Mutating an antibody Fv against a DUF721 domain-containing protein

The target was a bacterial DUF721 domain-containing protein.

Target sequence: MLAWPLACGHAVSKRTRAVDFAQGILRVEVPDAGWRTELQVLAPRYLAVMNRYTSESVKRIEFVTRPEQVQR

Starting Fv, with heavy and light chains each numbered sequentially: VH: QVQLVQSGAEVKKPGASVKVSCKASGYTFTFYDIHWVRQAPGQGLEWMGRIINDEDETKYAPRLQDRVTMTRDTSTSTVYMELSSLRSEDTAVYYCASGIFDMAYWGQGTTVTVSS VL: DVVMTQSPLSLPVTLGQPASISCKSSQSLVSDDGYTSLNWFQQRPGQSPRRLIYQLSVRSPGVPDRFSGSGSGTDFTLKISRVEAEDVGVYYCLQRGDDYDLFGQGTRLEIK

The two are predicted to dock like this:
């Protein structure tokens, strides 16, 4: 999870959040479906960078949209 | 569907100001940057500036920074570009464009004519 | 300051033949994270510009695979493997910077 900001860069890391890593799958929360679509295209580049800087093998990235907001 | 819909054509005299609007729909407005790009008749594209929308921060082309102001209204998902002290060379089509990294979506353009 | 220079400015091409457009930067465009923020746009006659390629070589959705982007450092190329009639228009490179963006002058592609 610490490698995600290194791979995606400052602008993307400010607007996303690594939320889980299990069994080689990194889950990253994104603002909406448009973000998910764009970042999925870039996922191979992100994987290559993360695996250069971490001993843990990241096999794939799941981009998930933020949950529906709950008003208080 | 993402749409950027701009305000209508403007005719202005030298020395006046113009304010063009760009209404975004179909995505989460504050997580996409908005750019303004203009094109004078028969000329290439000129980047004017952008709003970094979740920070309400603007960056302007150095050539225009003294005359351009970009603002936004998150309640209406609308961005405004105002250009002051208009000159004849400001005659152009003005585009808004938006994206995560750059300019994936473009408005239809707004023709601004500056004439005596 | 960075200067973006496109060549050629006018490119007449025979239908079905390849085309190549160069964009050169006066300074290296490789960012701190090792990525290059160079994009290509197409503007057909009478239309708004359209993003073709972003982040050097990634095709936008709906862009045919006959378009490809490449390059490194200061030298970048857009290639069209087989020019079709619908490819007529002006092509712009764009360097994305932290403080401002810069377009190249444009390359007009025409069928001869």
């Amino acid at each position: 999870m610490l490698a995600w900001p290194l791979a995606c860069g400052h602008a993307v890391s400010k607007r996303t959040r690594a939320v889980d890593f299990a069994q080689g799958i990194l889950r990253v929360e994104v603002p909406d479906a448009g973000w998910r679509t764009e970042l999925q295209v870039l996922a191979p580049r992100y994987l290559a960078v993360m695996n250069r800087y971490t001993s843990e093998s990241v096999k794939r990235i799941e981009f998930v949209t933020r949950p529906e907001q709950v008003q208080r | 569907q993402v749409q950027l819909v701009q305000s209508g054509a403007e005719v202005k005299k030298p020395g006046a100001s113009v304010k063009v609007s760009c209404k975004a729909s179909g995505y989460t407005f504050t997580f996409y940057d908005i750019h303004w790009v203009r094109q004078a008749p028969g000329q290439g594209l000129e980047w004017m500036g952008r709003i970094i929308n979740d920070e309400d921060e603007t960056k302007y082309a150095p050539r225009l920074q003294d005359r351009v102001t970009m603002t936004r209204d998150t309640s209406t998902s609308t961005v405004y570009m105002e250009l002051s002290s208009l000159r004849s060379e400001d005659t152009a089509v003005y585009y808004c464009a938006s994206g995560i990294f750059d300019m994936a979506y473009w408005g239809q353009g707004t023709t601004v004519t500056v004439s005596s | 300051d960075v200067v973006m220079t496109q060549s050629p400015l006018s490119l007449p091409v025979t239908l079905g033949q390849p085309a190549s457009i160069s964009c050169k930067s006066s300074q290296s465009l490789v960012s701190d994270d090792g990525y290059t923020s160079l994009n290509w746009f197409q503007q057909r006659p009478g239309q708004s510009p359209r993003r073709l390629i972003y982040q050097l070589s990634v095709r936008s959705p709906g862009v045919p695979d006959r378009f490809s982007g490449s390059g490194s450092g200061t030298d970048f190329t857009l290639k069209i493997s087989r020019v079709e009639a619908e490819d007529v228009g002006v092509y712009y490179c764009l360097q994305r910077g932290d403080d401002y963006d810069l377009f190249g002058q444009g390359t007009r592609l025409e069928i001869k």

All structures here were modelled, and every statement about binding is a prediction drawn from those models, not a measurement.

In the first round, heavy Ile100Phe/Phe101Tyr made predicted binding far weaker than that of the starting design, our initial reference. In CDR-H3, Ile100 had rested against the target's Trp35 and Glu38, and Phe101 against its Val12, Leu39 and Leu42. The variant yielded no reliable pose, so one can only suppose that the extra bulk, or a hydroxyl in that greasy patch, fitted poorly.

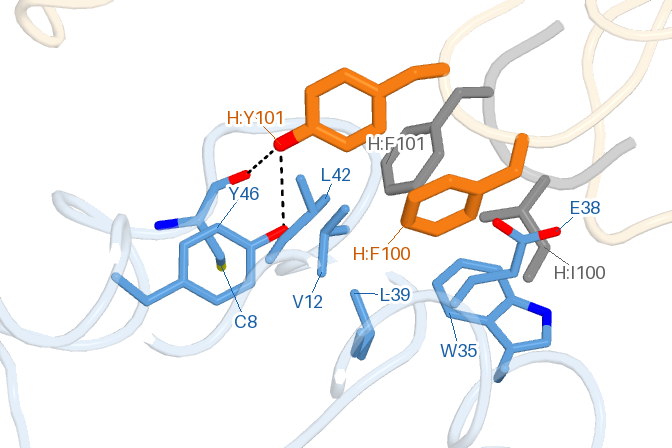
Heavy Ile100Phe/Phe101Tyr near target Val12, Trp35, Glu38, Leu39 and Leu42, with old side chains gray, new ones orange and target residues blue. In every panel, a dashed line is a polar contact in that particular model; the text counts only contacts that most of the models share.

Heavy Ile52Val/Asn53Asp, in CDR-H2, was predicted to be detrimental. Position 52 only grazed target Arg15 either way. Asp53 gained packing and a salt bridge with that arginine, but heavy Glu55 lost its bridge to target Lys14. Heavy Asp33 and Asp54 already paired with Arg15 in the reference, so a third carboxylate may have added little.

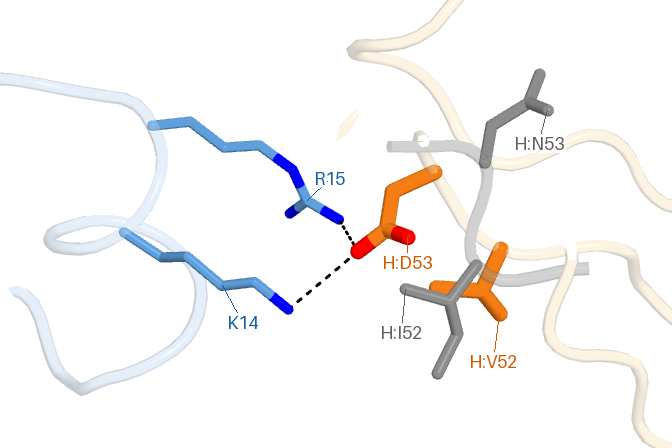
Heavy Ile52Val/Asn53Asp beside target Lys14 and Arg15.

Judged against the reference, the heavy Ile100Val/Ala104Arg variant had a firmer predicted hold, and it became the new reference. Valine kept the packing on target Trp35 and Glu38 with one carbon fewer. Where alanine had made no steady contact, Arg104 formed a salt bridge to Glu38, and heavy Phe101 and light Tyr54 also settled against that glutamate, although heavy Phe31 lost its packing on Trp35. The added charge pair is an attractive explanation, but neither mutation was tested alone.

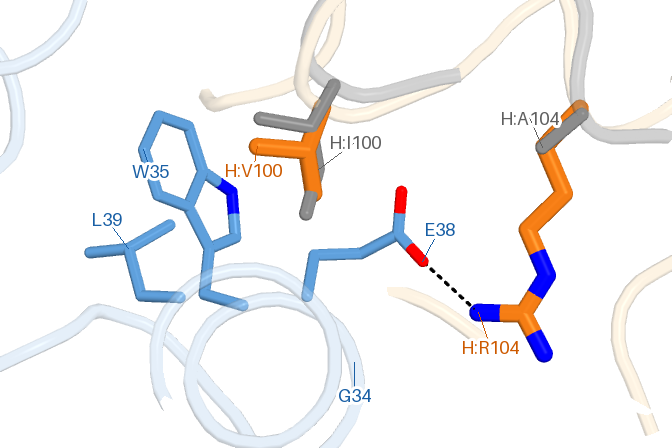
Heavy Ile100Val/Ala104Arg with target Gly34, Trp35, Glu38 and Leu39.

With light Gln55Ser/Arg96Ser, predicted affinity was lost. Serine at 55, in CDR-L2, kept the backbone hydrogen bond to target Arg45 and added another, but gave up glutamine's packing on target Leu42. Neighbouring light Tyr54 also lost its hydrogen bond and packing with target Glu38. The new polar contact apparently could not compensate, though position 96, which had no steady target contact, may have acted indirectly.

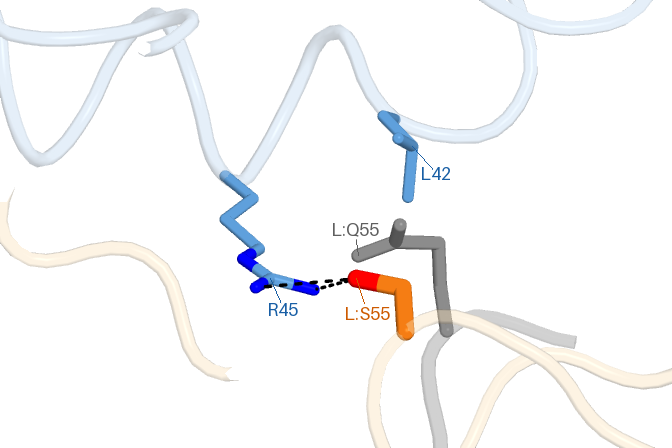
Light Gln55Ser beside target Leu42 and Arg45.

For heavy Tyr32His with light Asp33Val, computed binding strength shrank. In CDR-H1, histidine preserved tyrosine's hydrogen bond to target Asp32 and its packing on Trp35, but the smaller ring no longer lay against Asp32. Light position 33, in CDR-L1, only brushed the target with either side chain. The lost packing was the clearer change, and a possible cause.

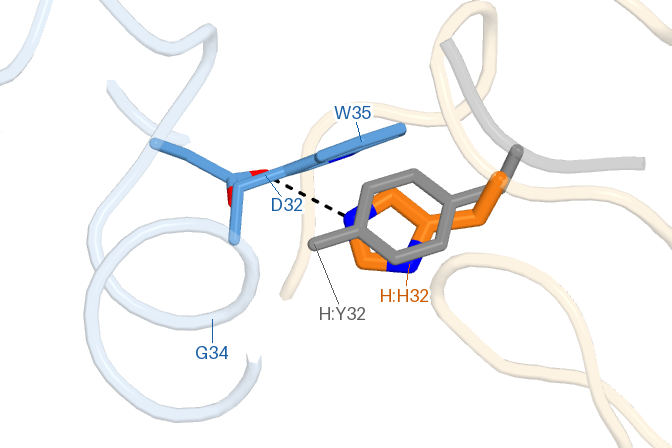
Heavy Tyr32His with target Asp32, Gly34 and Trp35.

Heavy Asp54Ser/Val100Ser made modelled binding far weaker. Ser54 gave up the salt bridge to target Arg15, while Ser100 stayed on Trp35 but exchanged packing on Glu38 for a hydrogen bond. Heavy Thr28 also lost its hydrogen bonds to target Asp32, and heavy Phe31 shifted from Arg15 toward Asp32. Light Asp33 picked up contacts with target Leu6 and Gly9, but these seemingly did not repay the lost charge pair and nonpolar surface.

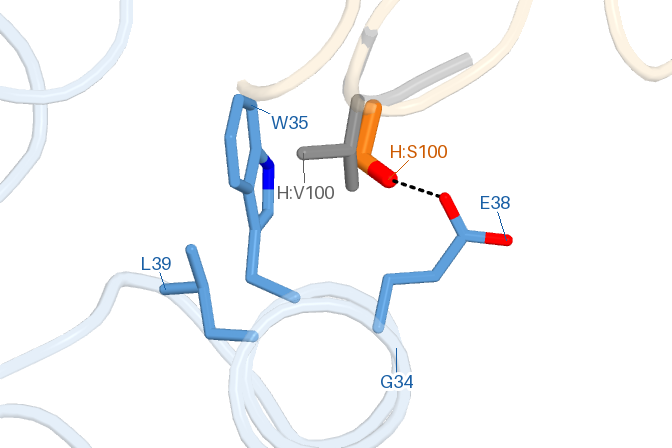
Heavy Val100Ser with target Gly34, Trp35, Glu38 and Leu39.

Applied to the reference, heavy Tyr32Leu with light Arg96Lys was predicted to be severely detrimental. No trustworthy pose emerged. Leucine has neither the flat ring nor the hydroxyl of the tyrosine that had engaged target Asp32 and Trp35, which makes it a likelier culprit than the conservative change in CDR-L3.

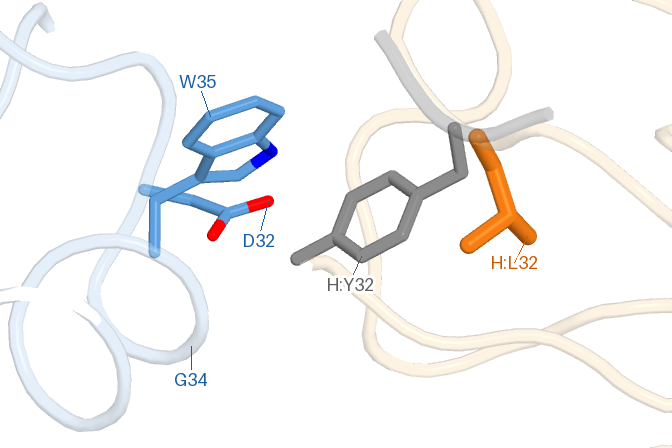
Heavy Tyr32Leu near target Asp32, Gly34 and Trp35.

The heavy Glu55Arg/Val100Leu variant's predicted hold was much looser, and its pose was too uncertain to read. Arginine put a positive charge where glutamate had paired with target Lys14. Leucine, longer and branched farther out than valine, may have sat badly against target Trp35 and Glu38. Either could have been responsible.

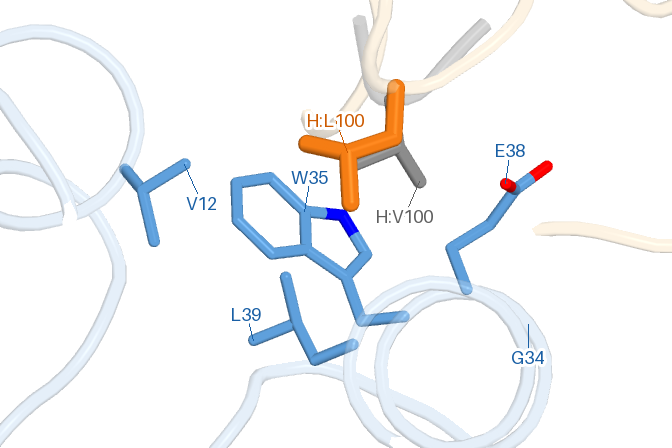
Heavy Val100Leu near target Val12, Trp35, Glu38 and Leu39.

As a result of heavy Phe31Gly with light Val58Ala, predicted affinity was gained, and both mutations were carried forward. Glycine shed the ring's packing on target Arg15 and Pro31 while retaining the backbone hydrogen bond to Trp35. Ala58, in CDR-L2, merely skimmed target Val41, where valine had packed. Heavy Thr28 gained packing on target Asp32 and light Tyr54 on Leu42, while Glu38 lost a hydrogen bond from that tyrosine and packing from heavy Phe101. Trimming perhaps let the Fv seat better, but the contacts do not clearly explain the gain.

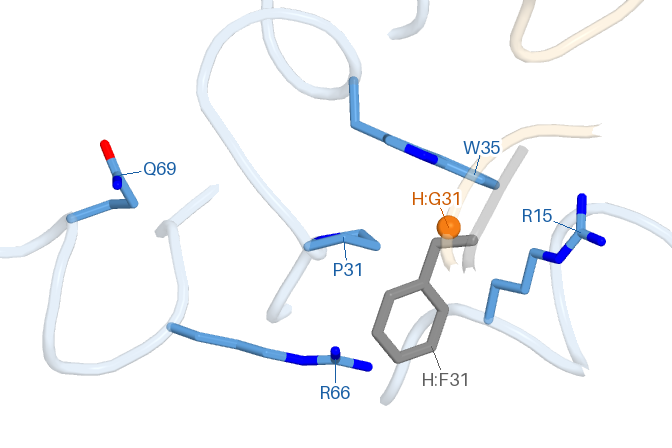
Heavy Phe31Gly with target Arg15, Pro31, Trp35, Arg66 and Gln69.

For the heavy Tyr32Trp/Asp54Ser variant, predicted binding strength fell. Tryptophan still hydrogen bonded to and packed on target Asp32, but it lay against Gly34 instead of Trp35 and lost the hydrogen bond to the Trp35 backbone. Ser54 offered target Arg15 only a hydrogen bond in place of packing and a salt bridge. A larger ring and a neutral partner each looked like incomplete substitutes.

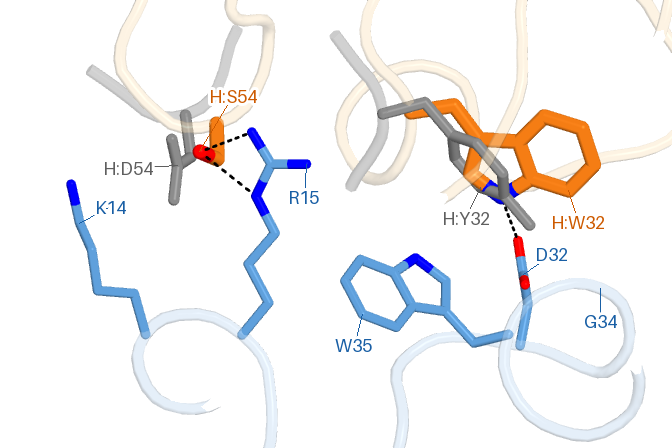
Heavy Tyr32Trp/Asp54Ser with target Lys14, Arg15, Asp32, Gly34 and Trp35.

Heavy Tyr32Gln/Asp54Glu made computed binding weaker. Glu54 kept the salt bridge to target Arg15, though not the packing. Gln32 hardly reached target Asp32 and Trp35, and heavy Thr28 lost a hydrogen bond to Asp32. With the charge pair preserved, suspicion fell mainly on the missing tyrosine.

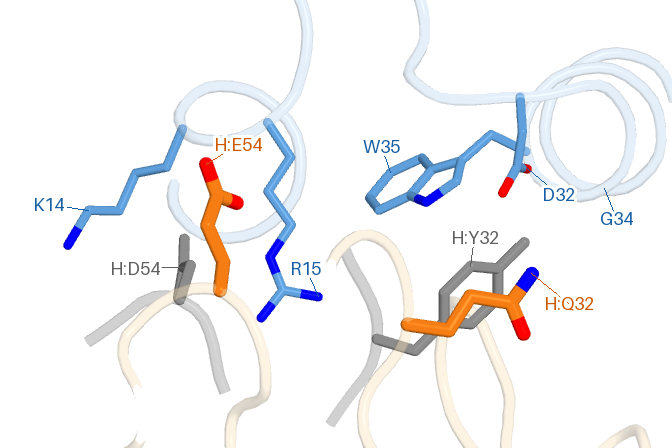
Heavy Tyr32Gln/Asp54Glu with target Lys14, Arg15, Asp32, Gly34 and Trp35.

Heavy Thr28Ser with light Tyr54Leu was predicted to harm binding. In CDR-H1, Ser28 retained only the backbone hydrogen bond to target Asp32, losing threonine's other bond and its packing. Light Tyr54, a framework residue, had spanned target Glu38, Val41 and Leu42 and hydrogen bonded to the Glu38 backbone, whereas leucine reached only Leu42. Gains elsewhere, including a hydrogen bond from heavy Arg104 to target Thr37, apparently fell short of these losses.

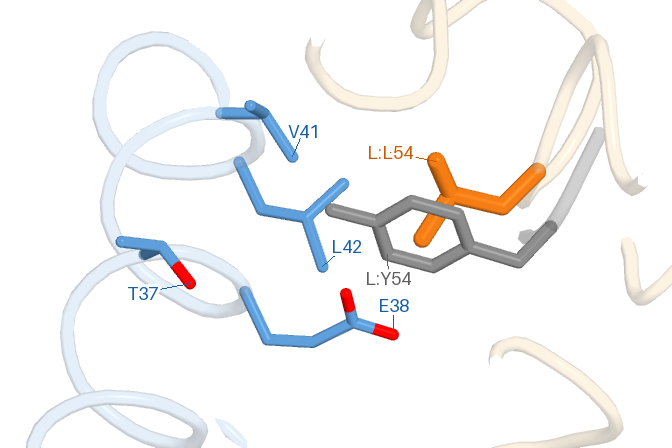
Light Tyr54Leu with target Thr37, Glu38, Val41 and Leu42.

Against the reference, heavy Asp102Ala with light Tyr35Gln gave a firmer modelled hold, and this variant took over as the reference. In CDR-L1, Gln35 packed on target Gly9, where tyrosine had hydrogen bonded to the Ala7 backbone. Heavy position 102 made no steady contact before or after, but adjacent Phe101 gained packing on target Glu38. Removing a negative charge from a loop that faces this glutamate may have helped, although the contacts alone do not show it.

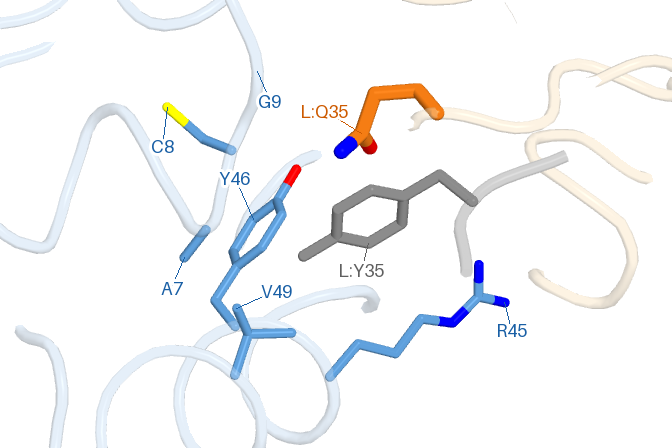
Light Tyr35Gln near target Ala7, Cys8, Gly9 and Arg45.

Heavy Val100Met with light Tyr54Asn cost predicted affinity. Methionine kept valine's contacts and extended to target Leu39, but Asn54 scarcely met Glu38 and Leu42, losing tyrosine's packing and hydrogen bond. Heavy Phe101 also came off Glu38, and light Gln55 off Leu42. The extra reach at 100 seemed a poor trade for thinner coverage of this helix.

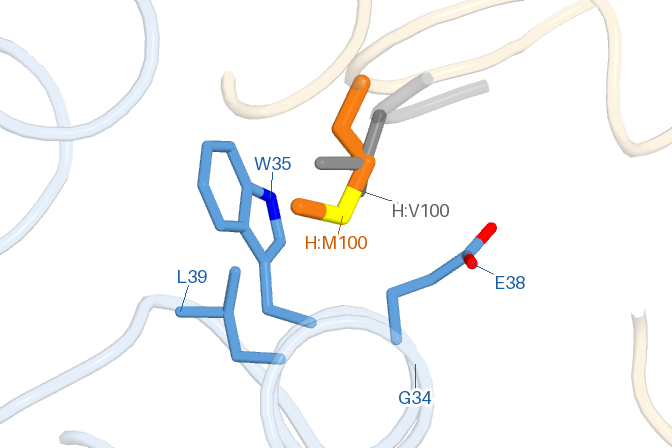
Heavy Val100Met with target Gly34, Trp35, Glu38 and Leu39.

With heavy Tyr32Ala and light Tyr54Ser, expected binding strength shrank sharply. Ala32 made no steady contact where tyrosine had held target Asp32 and Trp35, and Ser54 only grazed target Glu38. Each tyrosine had supplied both broad packing and hydrogen bonding, and side chains this short could presumably replace neither.

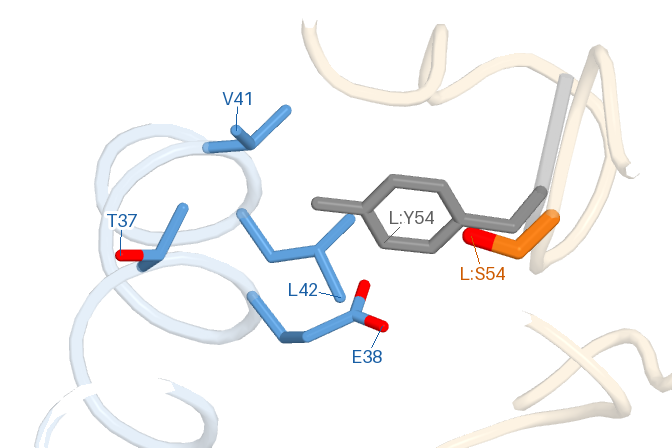
Light Tyr54Ser with target Thr37, Glu38, Val41 and Leu42.

Heavy Ile52Val with light Gln35Tyr left predicted binding about the same, so the reference stayed. Position 52 remained a glancing contact. The restored tyrosine packed on target Ala11 and Val12 and hydrogen bonded to Arg15, in place of glutamine's contact with Gly9, while light Asp33 lost its hydrogen bond to the target His10 backbone. The tie hints that heavy Asp102Ala mattered more than the glutamine in their earlier pairing, though Ile52Val clouds the comparison.

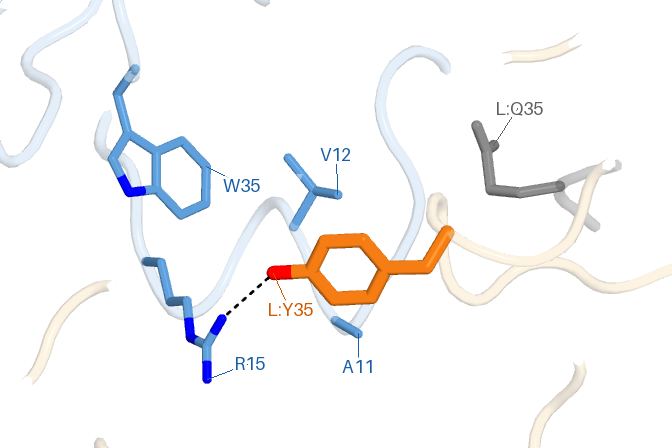
Light Gln35Tyr, with the old binder laid onto the new pose, near target Ala11, Val12, Arg15 and Trp35.

The best design overall carried heavy Phe31Gly/Ile100Val/Asp102Ala/Ala104Arg and light Tyr35Gln/Val58Ala. It was predicted to bind far better than the start, with moderate confidence in the modelled interface.

Final sequence: VH: QVQLVQSGAEVKKPGASVKVSCKASGYTFTGYDIHWVRQAPGQGLEWMGRIINDEDETKYAPRLQDRVTMTRDTSTSTVYMELSSLRSEDTAVYYCASGVFAMRYWGQGTTVTVSS VL: DVVMTQSPLSLPVTLGQPASISCKSSQSLVSDDGQTSLNWFQQRPGQSPRRLIYQLSARSPGVPDRFSGSGSGTDFTLKISRVEAEDVGVYYCLQRGDDYDLFGQGTRLEIK

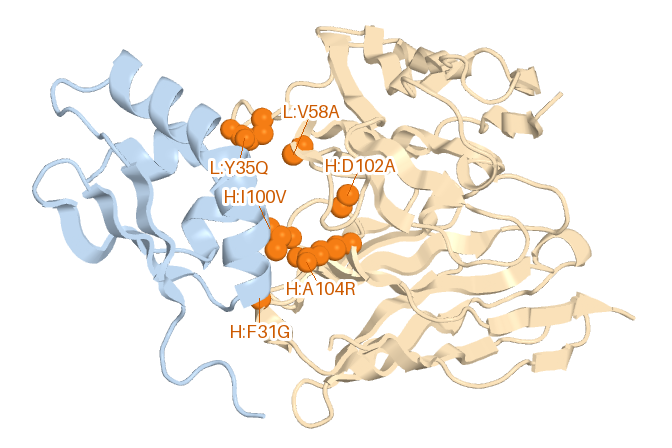
The whole final complex, with the target pale blue, the binder pale orange and side chains that differ from the start shown as orange spheres.

For this target, the predictions favored matching charges around a nonpolar core, with the caveat that every round changed two residues at once. The target's Lys14 and Arg15 were met by acidic heavy Asp33, Asp54 and Glu55, and its Glu38 by heavy Arg104 and light Arg51. Between them, compact, beta-branched heavy Val100 lay against Trp35, and heavy Phe101 covered Val12, Leu39 and Leu42. Tyrosine was preferred at heavy 32, facing target Asp32 and Trp35, and at light 54, facing Glu38 and Leu42; every variant replacing either fared worse. Heavy Thr28 and light Gln55 likewise combined packing with hydrogen bonding, at target Asp32 and at Leu42 and Arg45 respectively.

Small residues were favored at heavy 31 and 102 and light 58, while light 35 appeared to accept glutamine or tyrosine. The predictions argued against shortening the side chains that both pack and hydrogen bond, against serine or longer side chains at heavy 100, and against removing, reversing or crowding the negative charges that face Lys14 and Arg15.